# A nanobody interface on a Sporocytophaga FabA/FabZ dehydratase

A glutamate just past the end of a helix places a negative charge beside a largely nonpolar patch of the target, a beta-hydroxyacyl-(acyl-carrier-protein) dehydratase (FabA/FabZ) from Sporocytophaga. The binder is a 117-residue nanobody. All structures and effects on binding described here are computational predictions, with no experimental measurement.

Target, possibly one domain of the protein: MLQEKNFYKVQAVEPVTEGSLKVRVELNEKHKIFEGHFPGNPVVPGVCMVQMIKEMLSSVLEKELTLVTGDNLKFMNIVNPEVNKFLDFDINYKQLEDSVIKVNNTIFFEDKVFFKFSGTFK

Starting nanobody: QVQLVESGGGLVQPGGSLRLSCAASRSISSFVSVGWYRQAPGKERESVASHIAGISPKYADSVKGRFTISRDNAKNTVYLQMNSLKPEDTAVYYCTTRKALEIDPSWGQGTQVTVSS

Folding the sequences together gives this model.
Amino acid sequence: MLQEKNFYKVQAVEPVTEGSLKVRVELNEKHKIFEGHFPGNPVVPGVCMVQMIKEMLSSVLEKELTLVTGDNLKFMNIVNPEVNKFLDFDINYKQLEDSVIKVNNTIFFEDKVFFKFSGTFK
Amino acid sequence: QVQLVESGGGLVQPGGSLRLSCAASRSISSFVSVGWYRQAPGKERESVASHIAGISPKYADSVKGRFTISRDNAKNTVYLQMNSLKPEDTAVYYCTTRKALEIDPSWGQGTQVTVSS
């Protein structure tokens, strides 16, 4: 898990409503991932953003989730952890079947949107 | 740490009904998961009902169709409606709640339910 490897730290969680989860994280700009992605120009990989969504949902749903489909991924702005240290996750989830969860997520901070994701987990 | 206080237990005849309440010391809208467990004498504690916000409630097979979990966020209260009670339902019932992204649930002190002729 990226959280266990100190990639990010949960700073705040807003009160939960039905199918809505809002989380603020602090990124660790010194993480090893950024040495390779990319030297001198750290960028949060899109796979790490999806992995963070998965980790948050797995905690909420009390089960280990697996990505089933990535229906839409939109990269709106690059996340440089040295200047974009805090991220807000707006996650909306809905049960489609007993084991399938549809997710829509926006990752942003203040007035800047970084990433939008829709997909399914089980 | 939230304090949970169960009430509504008691003695009831087989086939009867009880409604358990679990009052929380803090707003339960901040809790993603609510649940009920029970423990009969000499047995391990077992999950009876659980509800994760936005997901259909889950029930133990032994209580499906007879028990219903619900919550009232305005009253900071979790409920367990128990219908068609059987002697096998005799146990101490515990309320649980968990915040989003936290591992450990909070537990109440328990309320006794006794189903006997």

Numbering is sequential along each chain and follows no antibody scheme. Substitutions are always in the nanobody. Each variant is built on and compared with the template, the best design so far, and its substitutions are dropped unless it becomes the new template.

## CDR1 and CDR3 along the helix and neighboring strands

The first variant combines V32L in CDR1 with K99G in CDR3. V32 rests against target V16, while K99 has no persistent partner. The pair is computed to be strongly unfavorable, and no reliable binding mode emerges. Either leucine's bulk or glycine's flexibility could be responsible.

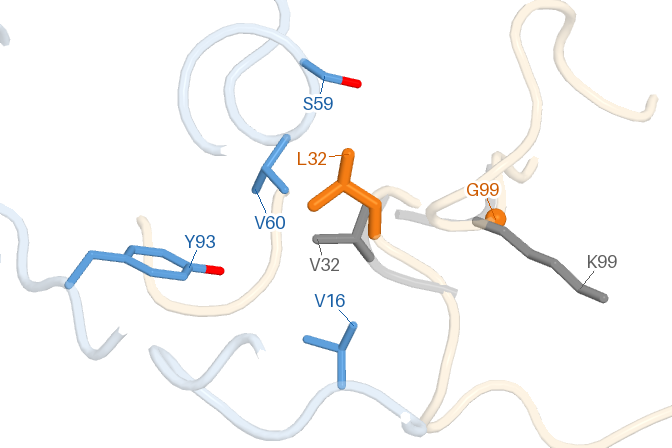
V32L and K99G, overlaid on the template's pose near target V16, S59, V60 and Y93, with old side chains gray, new ones orange and target residues blue. Throughout, dashed lines are the polar contacts of just the one model drawn; only those that persist from model to model count as bonds in the text.

S33K replaces a CDR1 serine that hydrogen-bonds to target E62, the glutamate beyond the helix. This substitution is computed to be favorable, and the variant becomes the template. K33 lies along E62 and forms a salt bridge, as binder R98 already does. The added charge pairing probably outweighs the contacts lost elsewhere: those of binder I52 with target V60 and E62, and R98's hydrogen bond to the target S59 backbone.

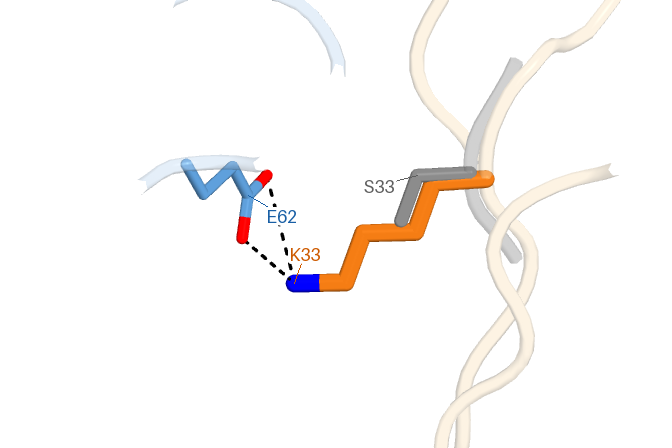
S33K beside target E62.

L101K puts a charge at a CDR3 position where leucine nestles among target V10, V13, V23 and M56. The computed effect is strongly unfavorable, and the nanobody cannot be placed with confidence. These nonpolar side chains likely offer nothing to compensate for stripping water from lysine.

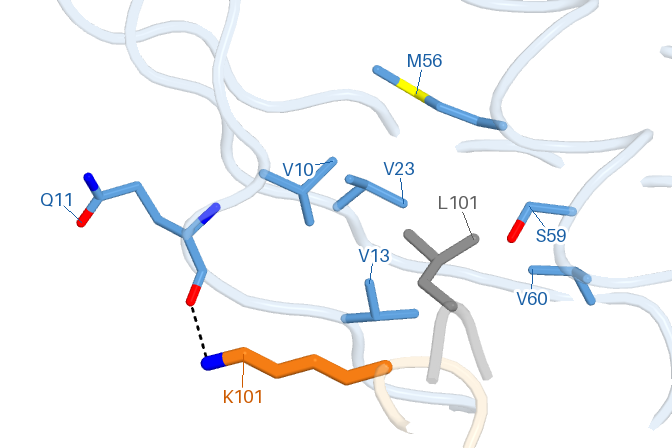
L101K with target V10, V13, V23 and M56.

S29L enlarges a CDR1 residue that only grazes target V16 in the current template. It is computed to be essentially neutral and is not retained. L29 makes a backbone-to-backbone hydrogen bond with V16, an interaction that needs no particular side chain.

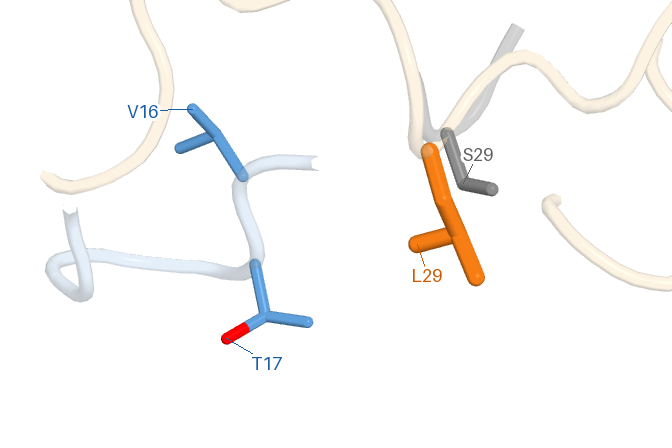
S29L near target V16 and T17.

K33N and R98M together remove both salt bridges to target E62; R98 in CDR3 also hydrogen-bonds to the target V60 backbone. The combination is computed to be highly unfavorable and yields no dependable complex. Leaving E62 without a positive partner is a plausible cause, although the share of each substitution is unknown.

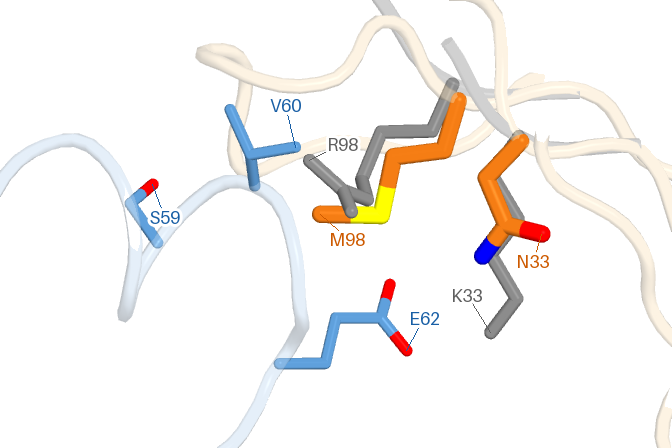
K33N and R98M, overlaid on the template's pose at target S59, V60 and E62.

## CDR2 and the surrounding contacts

G54Y adds an aromatic ring to a CDR2 glycine whose backbone hydrogen-bonds to target E18. Tyrosine is computed to be very unfavorable here, leaving the binding mode undefined. The ring may not fit, or the loop may need a backbone shape that glycine adopts most easily.

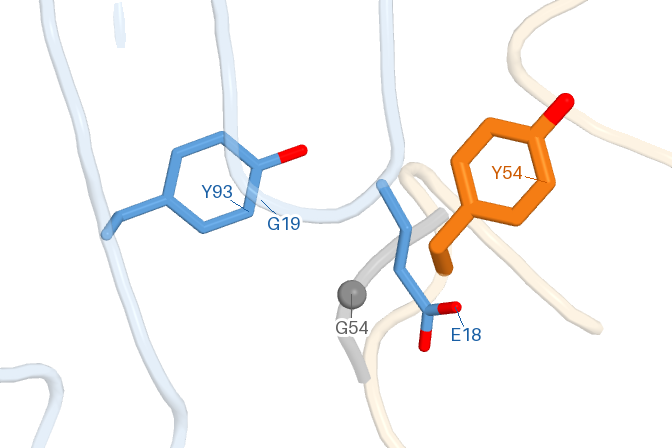
G54Y near target E18, G19 and Y93.

The next variant pairs S29Q, at the light contact with target V16, with I55S, at a CDR2 isoleucine seated against target L61, Y93 and Q95. Together they are computed to be strongly unfavorable, with no trustworthy placement. Serine cannot supply isoleucine's nonpolar surface, which suggests an explanation, but S29Q may also contribute.

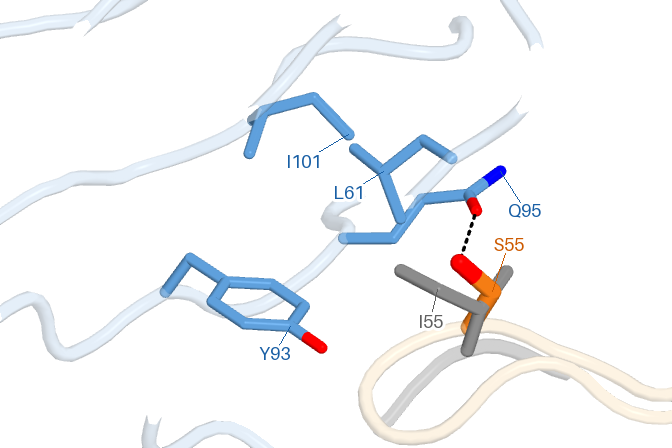
I55S with target L61, Y93 and Q95.

I55V trims the same isoleucine by one carbon, while R98Y replaces the arginine that engages target E62 and the V60 backbone. This variant is also computed to be strongly unfavorable, and its orientation is unresolved. Looser packing and the missing charge are both candidates.

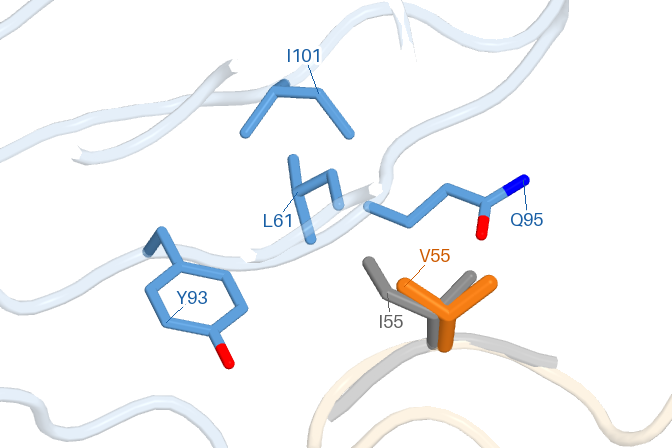
I55V with target L61, Y93 and Q95.

G54S places a small polar side chain on the glycine that bonds to target E18. The result is computed to be unfavorable, though less severely than with tyrosine. S54 keeps that bond and adds hydrogen bonds to the backbones of target G19 and Q95, while binder L101 gains contact with target V60. These gains do not explain the outcome; crowding or backbone strain might.

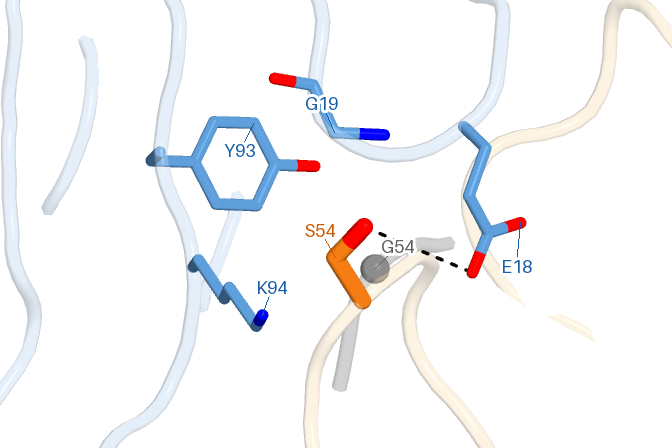
G54S near target E18, G19, Y93 and K94.

A53K and G54V enlarge adjacent CDR2 residues. Both originally contact target E18, and the A53 backbone also hydrogen-bonds to target Y93. The double substitution is computed to be very unfavorable, and no convincing complex forms. Even with an acid nearby for the lysine, this close-fitting stretch may lack room for the pair.

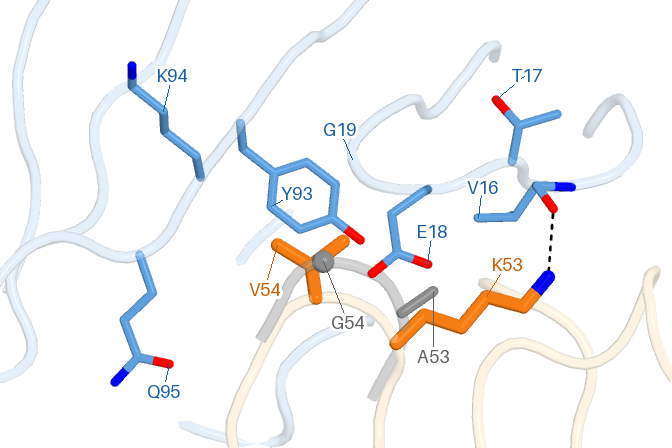
A53K and G54V near target E18, G19, Y93 and Q95.

## The V16 loop and the end of the helix

V32L now appears alone, lengthening the valine that rests on target V16. It is computed to be strongly unfavorable. L32 contacts target V60 instead of V16, and binder L101 also reaches V60. Leucine thus suffices for a large penalty without K99G, perhaps because it shifts how CDR1 sits.

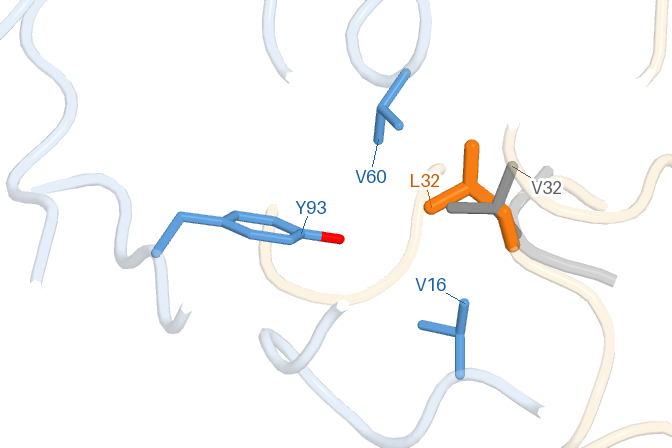
V32L with target V16, V60 and Y93.

S29A shrinks the serine that skims target V16, and G54Q extends the glycine bonded to target E18. Jointly they are computed to be highly unfavorable, with no reliable docking arrangement. The earlier results at position 54 cast suspicion on glutamine, though its effect is not isolated.

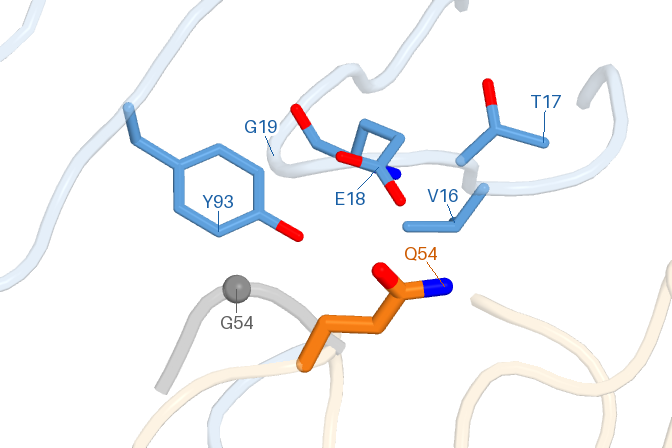
G54Q near target V16, E18, G19 and Y93.

R98N substitutes a short, neutral amide for the arginine that bridges target E62 and the V60 backbone. The change is computed to be strongly unfavorable. N98 has no lasting target contact. Binder L101 picks up target V60, but in CDR2, I55 loses target Y93 and S56 loses its side-chain hydrogen bond to target Q95. Arginine's reach and charge therefore appear to steady the wider interface.

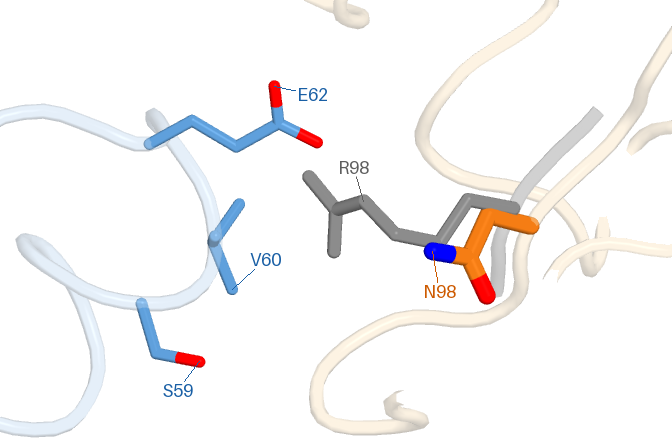
R98N near target S59, V60 and E62.

## The nonpolar surfaces and their borders

L101H introduces a polar ring where leucine meets target V10, V13, V23 and M56. Histidine is computed to be very unfavorable, and the complex is poorly defined. As with lysine, the likely cost is burying polar nitrogen atoms without partners.

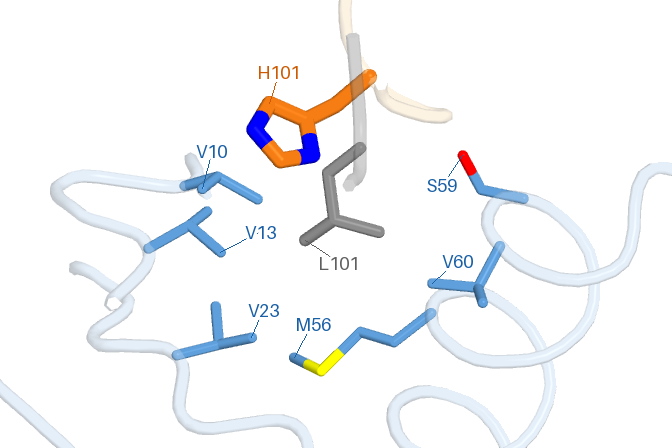
L101H, overlaid on the template's pose at target V10, V13, V23 and M56.

I52V shortens a CDR2 isoleucine that leans on target L61. Small as it is, the substitution is computed to be strongly unfavorable. V52 only brushes target V60 and L61, suggesting that the extra carbon is needed to close the gap to the helix.

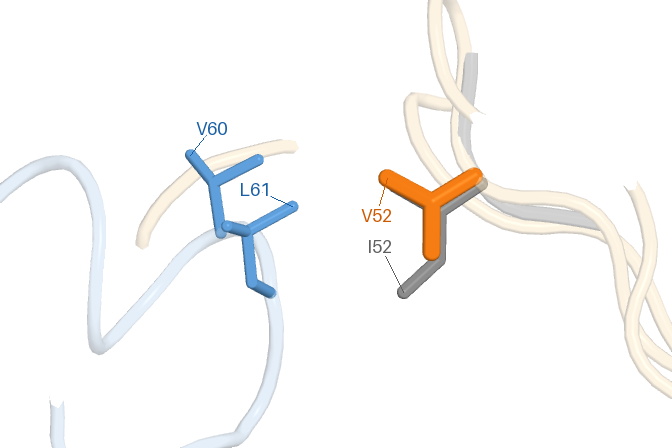
I52V beside target V60 and L61.

S30E changes a CDR1 serine that touches target P15, and L101F enlarges the leucine lying among target V10, V13, V23 and M56. This pair is computed to be favorable, and both substitutions enter the template. E30 has no stable target contact, whereas F101 keeps the leucine's partners and extends to target L21, S59 and V60. Binder S29 regains its backbone hydrogen bond with target V16, and binder I52 again touches target E62. Fuller coverage of the nonpolar patch is the likeliest reason, but neither substitution is tested alone.

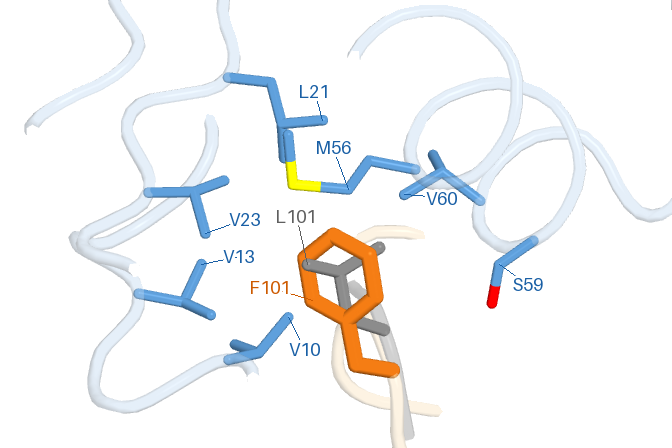
L101F with target V10, V13, L21, V23, M56, S59 and V60.

K33Y removes the lysine's salt bridge to target E62, and S56H replaces a CDR2 serine that hydrogen-bonds to target Q95 through both backbone and side chain. The variant is computed to be strongly unfavorable and has no credible binding mode. Lost charge pairing, disturbance at Q95, or both could account for this.

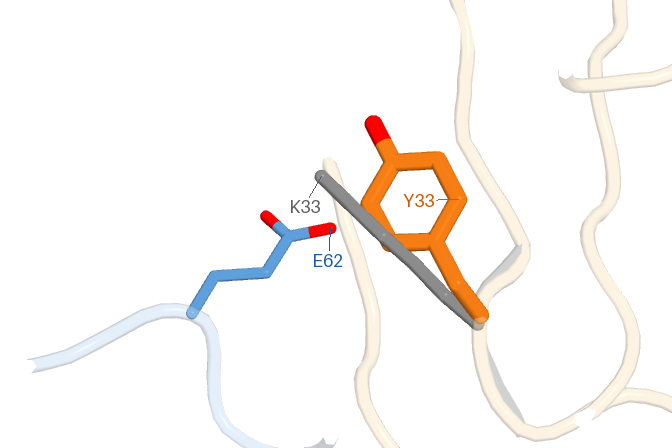
K33Y, overlaid on the template's pose at target E62.

## The complete interface

The best design carries S30E, S33K and L101F. It is computed to be much more favorable than the starting nanobody, and its interface is predicted with moderate confidence.

Final nanobody: QVQLVESGGGLVQPGGSLRLSCAASRSISEFVKVGWYRQAPGKERESVASHIAGISPKYADSVKGRFTISRDNAKNTVYLQMNSLKPEDTAVYYCTTRKAFEIDPSWGQGTQVTVSS

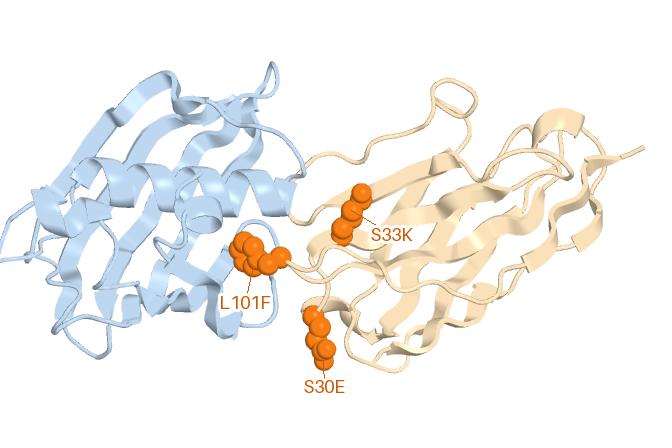
The final complex, with the target pale blue, the nanobody pale orange and side chains that differ from the start as orange spheres.

The predictions favor long, positive side chains at binder positions 33 and 98, both paired with target E62, with R98 also reaching the target V60 backbone. At binder position 101 they favor a large nonpolar residue over the patch around target V10, V13, V23 and M56. Phenylalanine covers it most fully, while lysine and histidine are best avoided.

Elsewhere the models favor a close match in size: binder V32 against target V16, I52 against target L61, and an unsubstituted G54 beside target E18. Binder A53, I55 and S56 hold the contacts around target Y93 and Q95, although their changes are tested only in combinations. Binder position 29 works through its backbone and tolerates leucine. Overall, the predictions argue against neutralizing the partners of E62, lengthening V32, shortening I52 or adding a side chain at position 54, even one that brings new hydrogen bonds.